User: An exposed phenylalanine sits on a helix of this target, a poly(A) polymerase from Bacillota. How does a 92-residue minibinder meet it?

Target: MEYVFPFKNTINLKTFLEDVTKCEQEVLFESTEGDKLALKSSLSRFILYSVCNQPELLEGAVIRCNCDNDRKLLAPYFE

Starting binder: MSASELSKELMEAVKEGLGSRKAYDIVKEFAENWLEELRENNPENYEEQKRLFKETAKELEEDENIEEYAEEFGVDAETFKMVLRIIRKTLD

Structure prediction before any mutation:
Amino acid sequence: MEYVFPFKNTINLKTFLEDVTKCEQEVLFESTEGDKLALKSSLSRFILYSVCNQPELLEGAVIRCNCDNDRKLLAPYFE
Amino acid sequence: MSASELSKELMEAVKEGLGSRKAYDIVKEFAENWLEELRENNPENYEEQKRLFKETAKELEEDENIEEYAEEFGVDAETFKMVLRIIRKTLD
């Protein structure tokens, strides 16, 4: 089952991305410009981090996860 | 422009500058612009964020899939690793 969270510029990316590597399933960063970055990949994490201080690029982006365990792990970042 | 498109543009410019100092200067300018964005948009965490980006670049350089990632950009793994090393050095 899919779960979608609005991405927030205030997220502590270090701890968030560490928890993403612990997820069971794929976790996607999706931008309004067409990015679909599979954050369990080190390439995708590098790409995200290379733009994380460009707020226009992050506007409207979402995090998508695919199982309830992963949702529970990541939910605190979006409350 | 998407985050993936920005990375592709960097790598295309590097590829065109191979065999000259232009490739080094292109990557250094990318990293310096990243530092400027950090200073402007998240100055409270400047040193921590700098350290984290260096760590992320090192993790990518050491990833077992580095050849596949480089192929996606049309460069060999040696070139891709060089880019990551220049970024890390510029952030020192």
């Amino acid at each position: 089952m899919e779960y979608v969270f609005p991405f927030k510029n205030t997220i502590n990316l270090k701890t968030f991305l560490e928890d993403v590597t612990k997820c069971e399933q794929e976790v996607l960063f999706e931008s309004t410009e067409g990015d679909k970055l599979a954050l369990k990949s080190s390439l995708s994490r590098f790409i995200l981090y290379s733009v994380c201080n460009q707020p226009e690029l992050l506007e409207g982006a979402v995090i998508r996860c695919n199982c309830d365990n992963d949702r529970k792990l990541l939910a605190p970042y979006f409350e | 422009m998407s985050a993936s498109e920005l990375s592709k543009e960097l790598m295309e410019a590097v590829k065109e500058g191979l065999g000259s100092r232009k490739a080094y200067d292109i990557v250094k300018e990318f990293a310096e612009n990243w530092l400027e964005e950090l200073r402007e948009n998240n100055p409270e965490n400047y040193e921590e964020q700098k350290r984290l980006f260096k760590e992320t670049a090192k993790e990518l350089e050491e990833d077992e899939n580095i050849e596949e990632y480089a192929e996606e950009f049309g460069v060999d793994a040696e070139t891709f690793k060089m880019v990551l090393r220049i970024i890390r050095k510029t952030l020192d």

Reply: Binder F53, T56, A57, L60, L84 and I87 surround that residue, target F46, while the binder's N-terminus lies against target E33 and D35. Every structure and binding effect here is computed, not measured. Each variant builds on the incumbent, the best design so far.

User: Binder S2 rests on target E33, E59 grazes target S42 and R45, and F80 grazes target L43. Does S2N/E59Y/F80M gain or lose affinity?

Reply: It is predicted to lose a great deal. N2 adds contact with target D35, but Y59 finds no steady partner and M80 remains peripheral. Binder R51 also nears target K14, possibly adding repulsion.

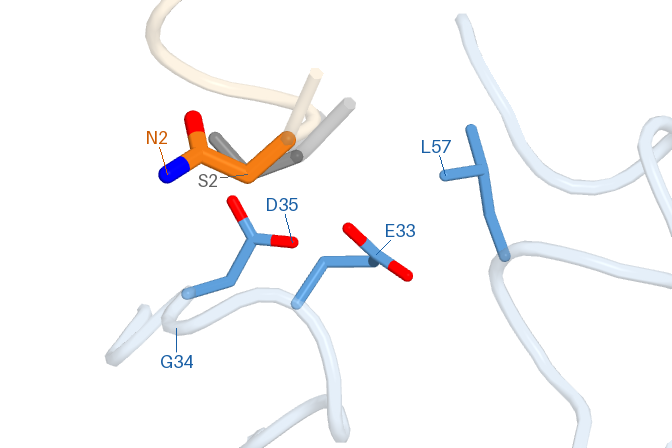
S2N near target E33, D35 and L57, with the old side chain gray, the new orange and the target blue. Here and below, any dashes link polar atoms that lie close in one sampled model; the discussion ignores those that don't recur across predictions.

User: Binder F53 lies against target F46, Y49 and S50, E37 hydrogen-bonds to target Q54, and F30 brushes target S50. Is the binder improved by F30E/E37D/F53N?

Reply: It appears not; predicted binding worsens sharply, with no reliable pose. Replacing two aromatic rings with polar groups probably weakens both the interface and the binder's core.

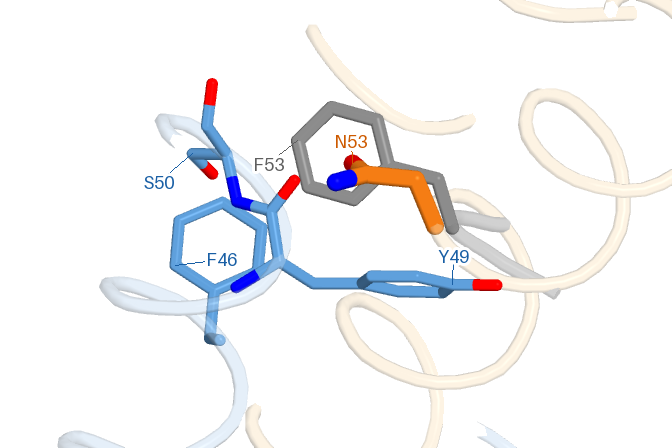
F53N beside target F46, Y49 and S50.

User: Binder L52 touches target K14 and Y49, F73 target L43, and L84 target F46. How does L52R/F73Y/L84K affect the bound state?

Reply: It is heavily destabilised in the prediction, leaving the binder's placement uncertain. Lysine beside target F46 and arginine near target K14 are plausible liabilities: one buries charge, the other invites repulsion.

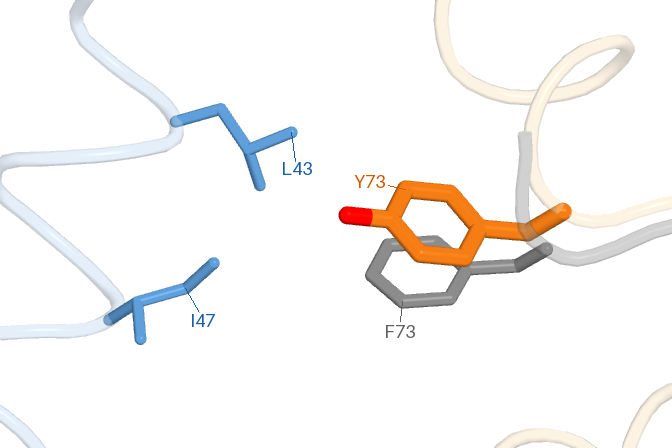
F73Y, overlaid on the earlier pose, near target L43 and I47.

User: Binder M1's backbone hydrogen-bonds to target E33, S4 bonds to target D35 through backbone and side chain, and N41 to target N53's backbone. Claim: M1D/S4N/N41T binds better. Agree?

Reply: Disagree; it is expected to bind far worse. All three new residues merely skim the target, so losing those hydrogen bonds with nothing in exchange may explain it.

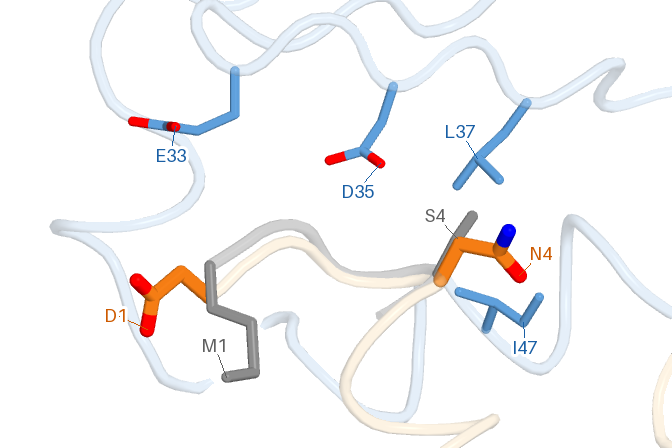
S4N and M1D near target E33, D35, L37 and I47.

User: Binder N42 grazes target N53, Y69 covers target L43, and L84 meets target F46. Is N42P/Y69G/L84H likely to harm binding?

Reply: Yes, severely, by the prediction, and no dependable complex emerges. Glycine removes a ring from target L43 and histidine brings polarity to target F46, both plausibly costly on a hydrophobic patch.

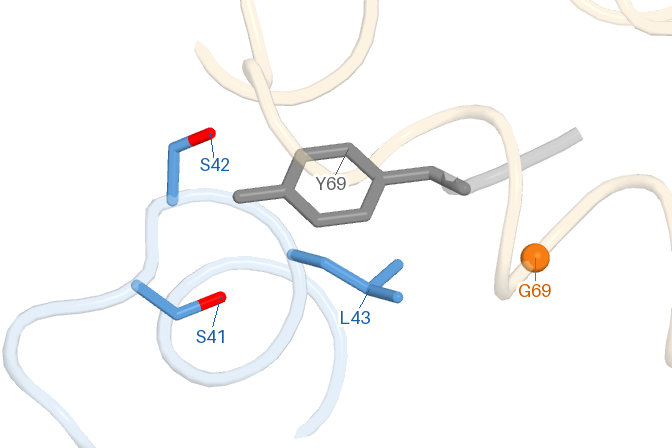
Y69G, overlaid on the earlier pose, near target S41, S42 and L43.

User: Binder S2 touches target E33, A3 touches target V51 and backbone-bonds to target D35, and D63 hydrogen-bonds to target S42. Does S2T/A3V/D63E raise or lower affinity?

Reply: Predicted affinity falls steeply. Those contacts survive and T2 adds a hydrogen bond to target D35, though binder M1 loses its own. The contacts don't explain so large a drop.

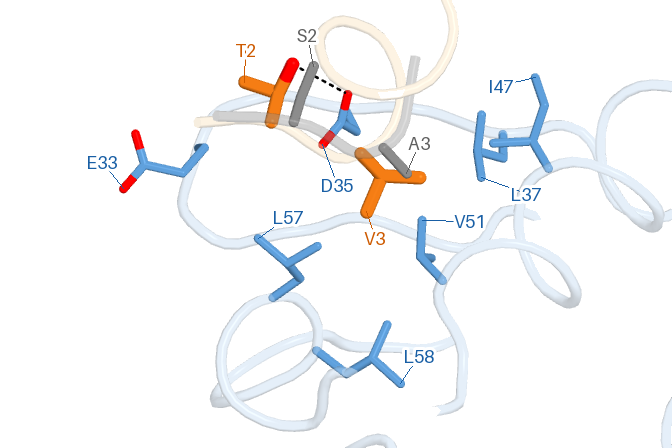
A3V and S2T near target E33, D35 and V51.

User: Binder A3 sits by target D35 and V51, Q49 brushes target Y49, and Y69 rests on target L43. Does A3L/Q49F/Y69W improve things?

Reply: Apparently not; modelled binding is much weaker. L3 reaches target F29 and L57, F49 target C52, and W69 target S41. Yet binder T56 leaves target F46, suggesting the added bulk disturbs the fit.

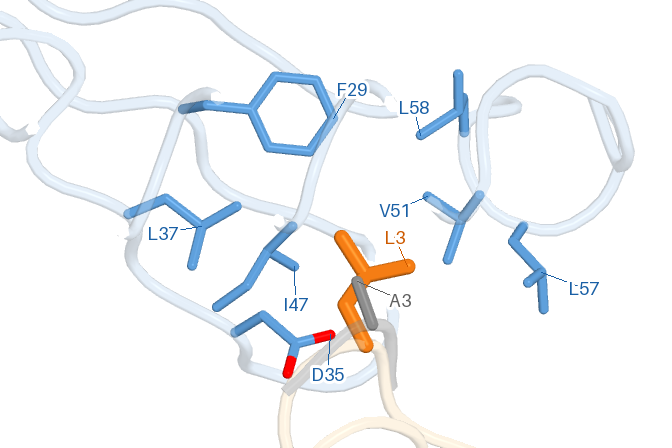
A3L among target F29, D35, V51 and L57.

User: Binder T56 contacts target R45 and F46, L60 spans target S42, L43 and F46, and D63 bonds to target S42. What does T56G/L60V/D63N do to the complex?

Reply: The computed complex is greatly destabilised, with no trustworthy pose. Glycine may be the main cost, since it removes packing against target F46 and tends to loosen a helix.

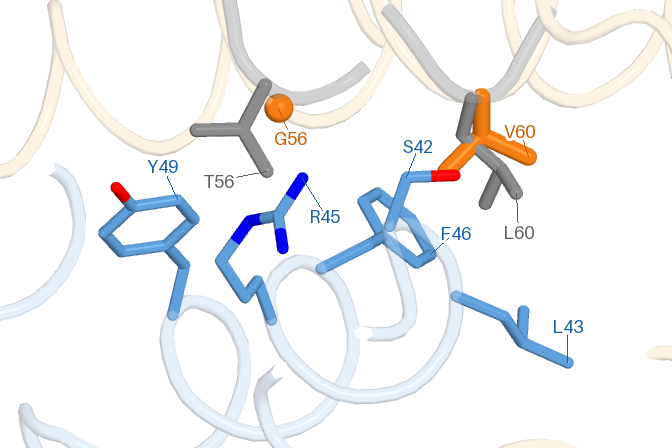
L60V and T56G near target S42, L43, R45 and F46.

User: Binder A3 meets target D35 and V51, S7 grazes target I47 and S50, and E72 grazes target L43. Claim: A3P/S7V/E72Q beats the incumbent. Agree?

Reply: Disagree; it is predicted to be about equal, so the incumbent stays. Proline cannot donate the backbone hydrogen bond to target D35, but binder S2 now bonds there and V7 settles on target F46 and I47, perhaps compensating.

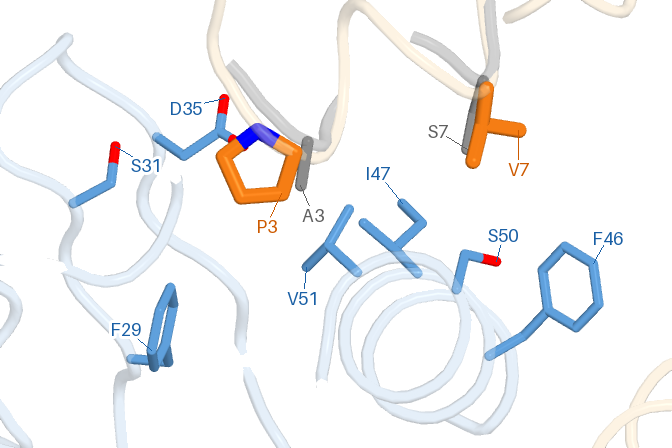
A3P and S7V near target D35, F46, I47 and V51.

User: Binder F53 and L84 both press on target F46, while L6 skims target V51, Q54 and L57. Is L6M/F53Y/L84W harmful?

Reply: Yes, the predicted harm is large. Y53 keeps its neighbours and hydrogen-bonds to target S50, and W84 still meets target F46, but binder I87 loses that contact. The larger rings may crowd this spot.

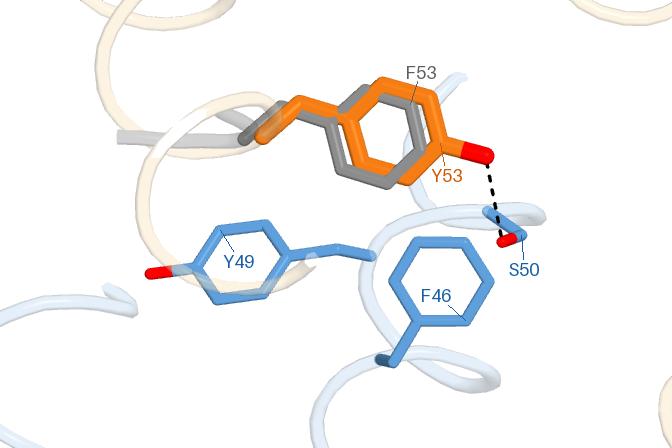
F53Y beside target F46, Y49 and S50.

User: Binder A3 touches target D35 and V51, E37 target Q54, and F53 target F46, Y49 and S50. Does A3N/E37Q/F53L gain or lose affinity?

Reply: It loses heavily in the prediction, and its position becomes unclear. Leucine is hydrophobic but may not replace a flat ring between two target aromatics, though the other edits could share the blame.

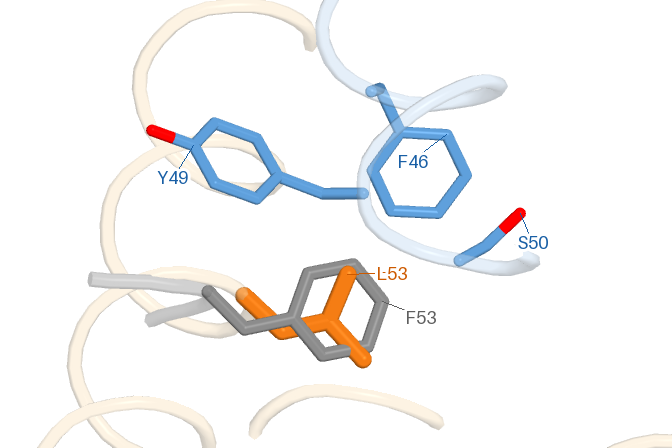
F53L beside target F46, Y49 and S50.

User: Binder L52 meets target K14 and Y49, A57 target F46, and Y69 target L43. Is L52Y/A57L/Y69S an improvement?

Reply: It appears not; expected binding is far poorer. Y52 adds a hydrogen bond to target N12, and the other two keep their partners. Leucine may crowd target F46, or serine may cover target L43 too thinly.

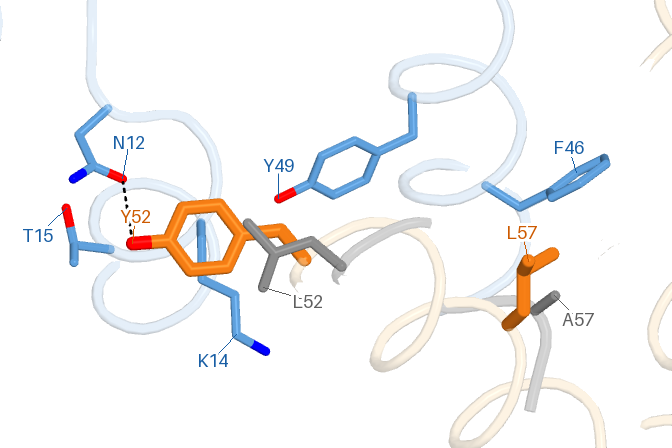
L52Y and A57L near target N12, K14, F46 and Y49.

User: Binder E37 hydrogen-bonds to target Q54, Q49 brushes target Y49, and E59 brushes target S42 and R45. How does the bound state respond to E37K/Q49S/E59S?

Reply: It is predicted to be destabilised, though less drastically. K37 touches target Q54 without the hydrogen bond, and neither serine holds a contact. Thinner contacts around the rim probably account for it.

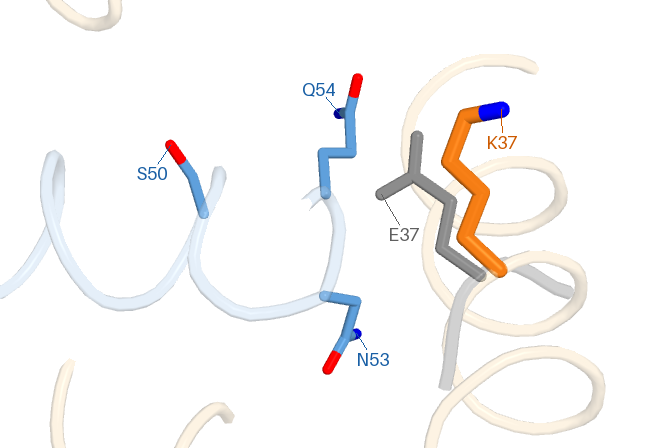
E37K near target S50, N53 and Q54.

User: Binder F30 grazes target S50, Q49 grazes target Y49, and F53 nestles against target F46, Y49 and S50. Claim: F30E/Q49F/F53W binds better. Agree?

Reply: Disagree; modelled binding is far worse. W53 keeps those neighbours, F49 reaches target C52, and E30 has no steady partner. Binder W34's hydrogen bond moves from target Y49's backbone to S50's, suggesting the bulkier residues shift the fit.

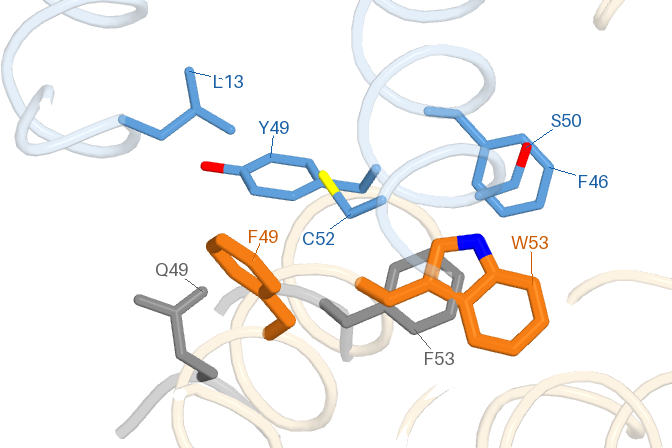
F53W and Q49F near target F46, Y49, S50 and C52.

User: Binder N41 bonds to target N53's backbone, L52 touches target K14 and Y49, and T56 touches target R45 and F46. Is N41K/L52F/T56I likely to do harm?

Reply: No, it is predicted to help, and becomes the incumbent. K41 leans on target N53, F52 spreads across target K14, L17, E18 and Y49, and I56 contacts target F46 and Y49. Broader nonpolar coverage around target Y49 is a plausible reason, though no edit is tested alone.

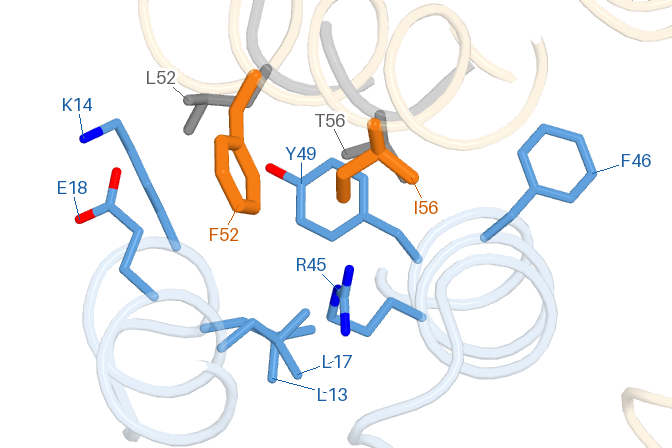
L52F and T56I near target K14, L17, E18, F46 and Y49.

User: Binder A3 meets target D35 and V51, L38 target N53, and F52 target K14, L17, E18 and Y49. Does A3M/L38T/F52L raise or lower affinity?

Reply: Computed affinity drops sharply. M3 reaches target F29 and L48 but loses the backbone bond to target D35, while T38 hydrogen-bonds to target N53. L52 gives up target L17 and E18. Both a displaced N-terminus and the lost ring could contribute.

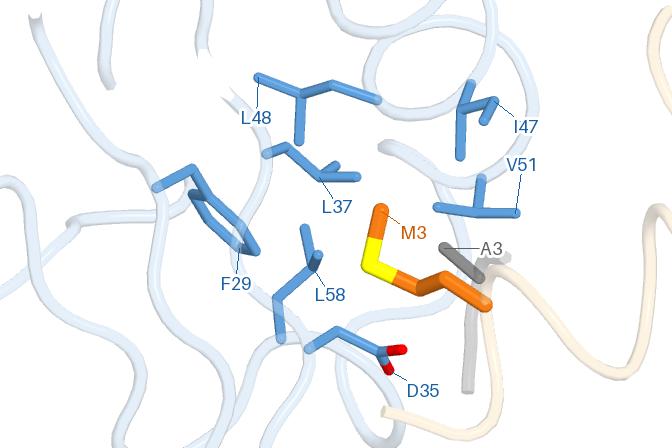
A3M among target F29, D35, L48 and V51.

User: Binder S2 rests on target E33, E37 on target Q54, and L60 on target S42, L43 and F46. Does S2N/E37R/L60Y improve the binder?

Reply: Seemingly not; predicted binding deteriorates badly, without a credible pose. Tyrosine may be too large for leucine's place, although edits at binder positions 2 and 37 also feature in earlier losses.

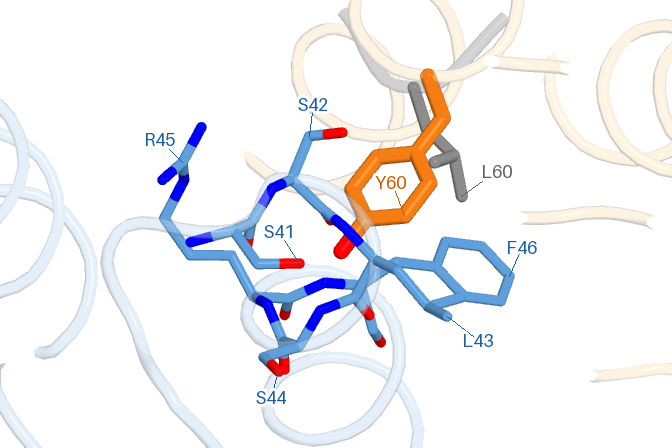
L60Y, overlaid on the earlier pose, near target S42, L43 and F46.

User: Binder S4 hydrogen-bonds to target D35, N42 grazes target N53, and Q49 now hydrogen-bonds to target Y49. What is the impact of S4V/N42D/Q49K on the bound state?

Reply: It is stabilised in the prediction, making this the incumbent. V4 keeps the backbone bond to target D35 and adds packing on target I47. K49 lies against target Y49, D42 has no steady contact, and binder K41 bonds to target N53's backbone. The nonpolar contacts may outweigh the lost hydrogen bonds, which are often worth little when exposed to water.

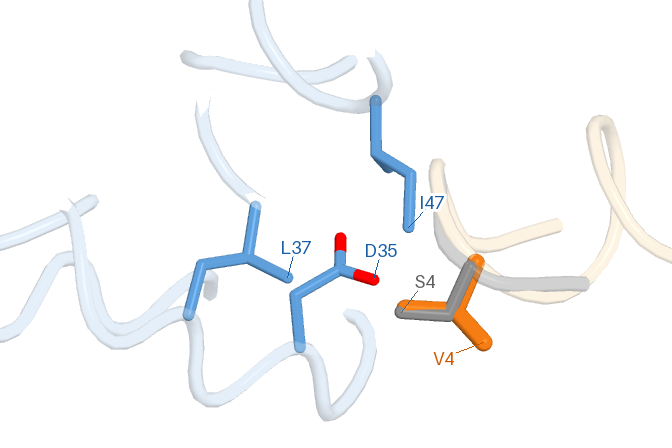
S4V near target D35, L37 and I47.

User: Binder M1 skims target E33 and L57. W34 lies on target Y49, S50 and C52, with hydrogen bonds to target Y49 and N53, and L60 spans target S42, L43 and F46. Claim: M1G/W34F/L60V binds better. Agree?

Reply: Disagree; predicted binding is about equal, so the incumbent stands. G1 stays peripheral, F34 loses only the bond to target Y49, and V60 releases target L43. Binder V4 leaves target I47, but new packing by binder K41, A57 and E59 may offset these losses.

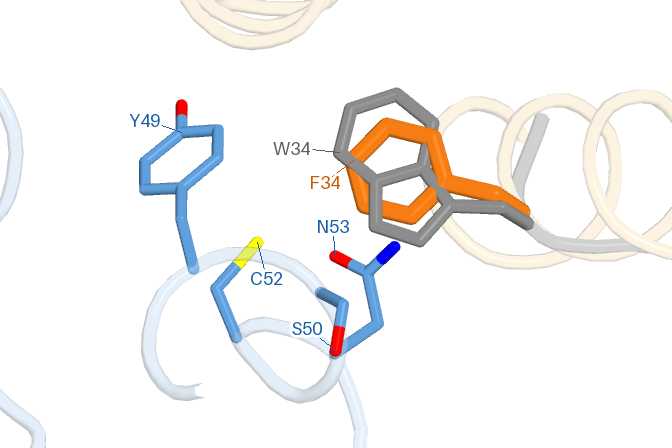
W34F beside target Y49, S50, C52 and N53.

User: Which design is best overall?

Reply: The one carrying N41K/L52F/T56I and S4V/N42D/Q49K, which has a confidently modelled interface and is predicted to bind better than the start.

Final binder: MSAVELSKELMEAVKEGLGSRKAYDIVKEFAENWLEELREKDPENYEEKKRFFKEIAKELEEDENIEEYAEEFGVDAETFKMVLRIIRKTLD

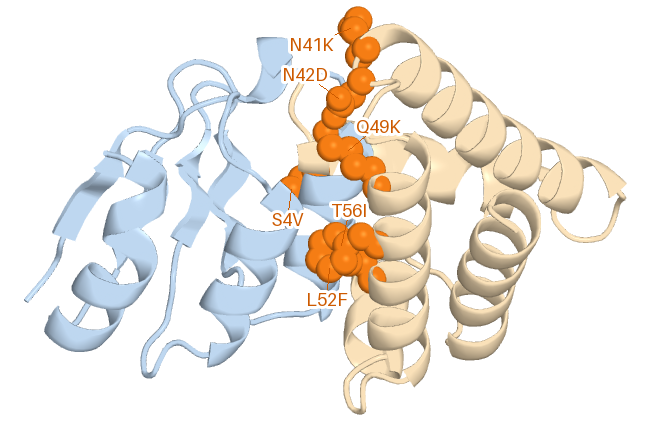
The whole final complex, target pale blue and binder pale orange, with side chains that differ from the start as orange spheres.

User: What does this target want from a binder?

Reply: The predictions favor close nonpolar packing around target L43, F46 and Y49, with the caveat that every edit comes in a group. On the binder, that means phenylalanine at 52 and 53, isoleucine at 56, medium aliphatic residues at 60, 84 and 87, and aromatics at 69 and 73. Valine at 60 and phenylalanine in place of W34 appear tolerable.

At the edges, they favor a small residue at binder 3 and valine at 4, with backbone hydrogen bonds to target D35. Binder E37 and K41 meet target Q54 and N53, K49 lies on target Y49, D63 bonds to target S42, and E59 forms a salt bridge with target R45.

They disfavor charge or extra bulk against target F46, large residues at binder 3, and replacing binder F53, E37 or Y69. An added contact is no guarantee: several variants gain some and are still predicted to bind far worse.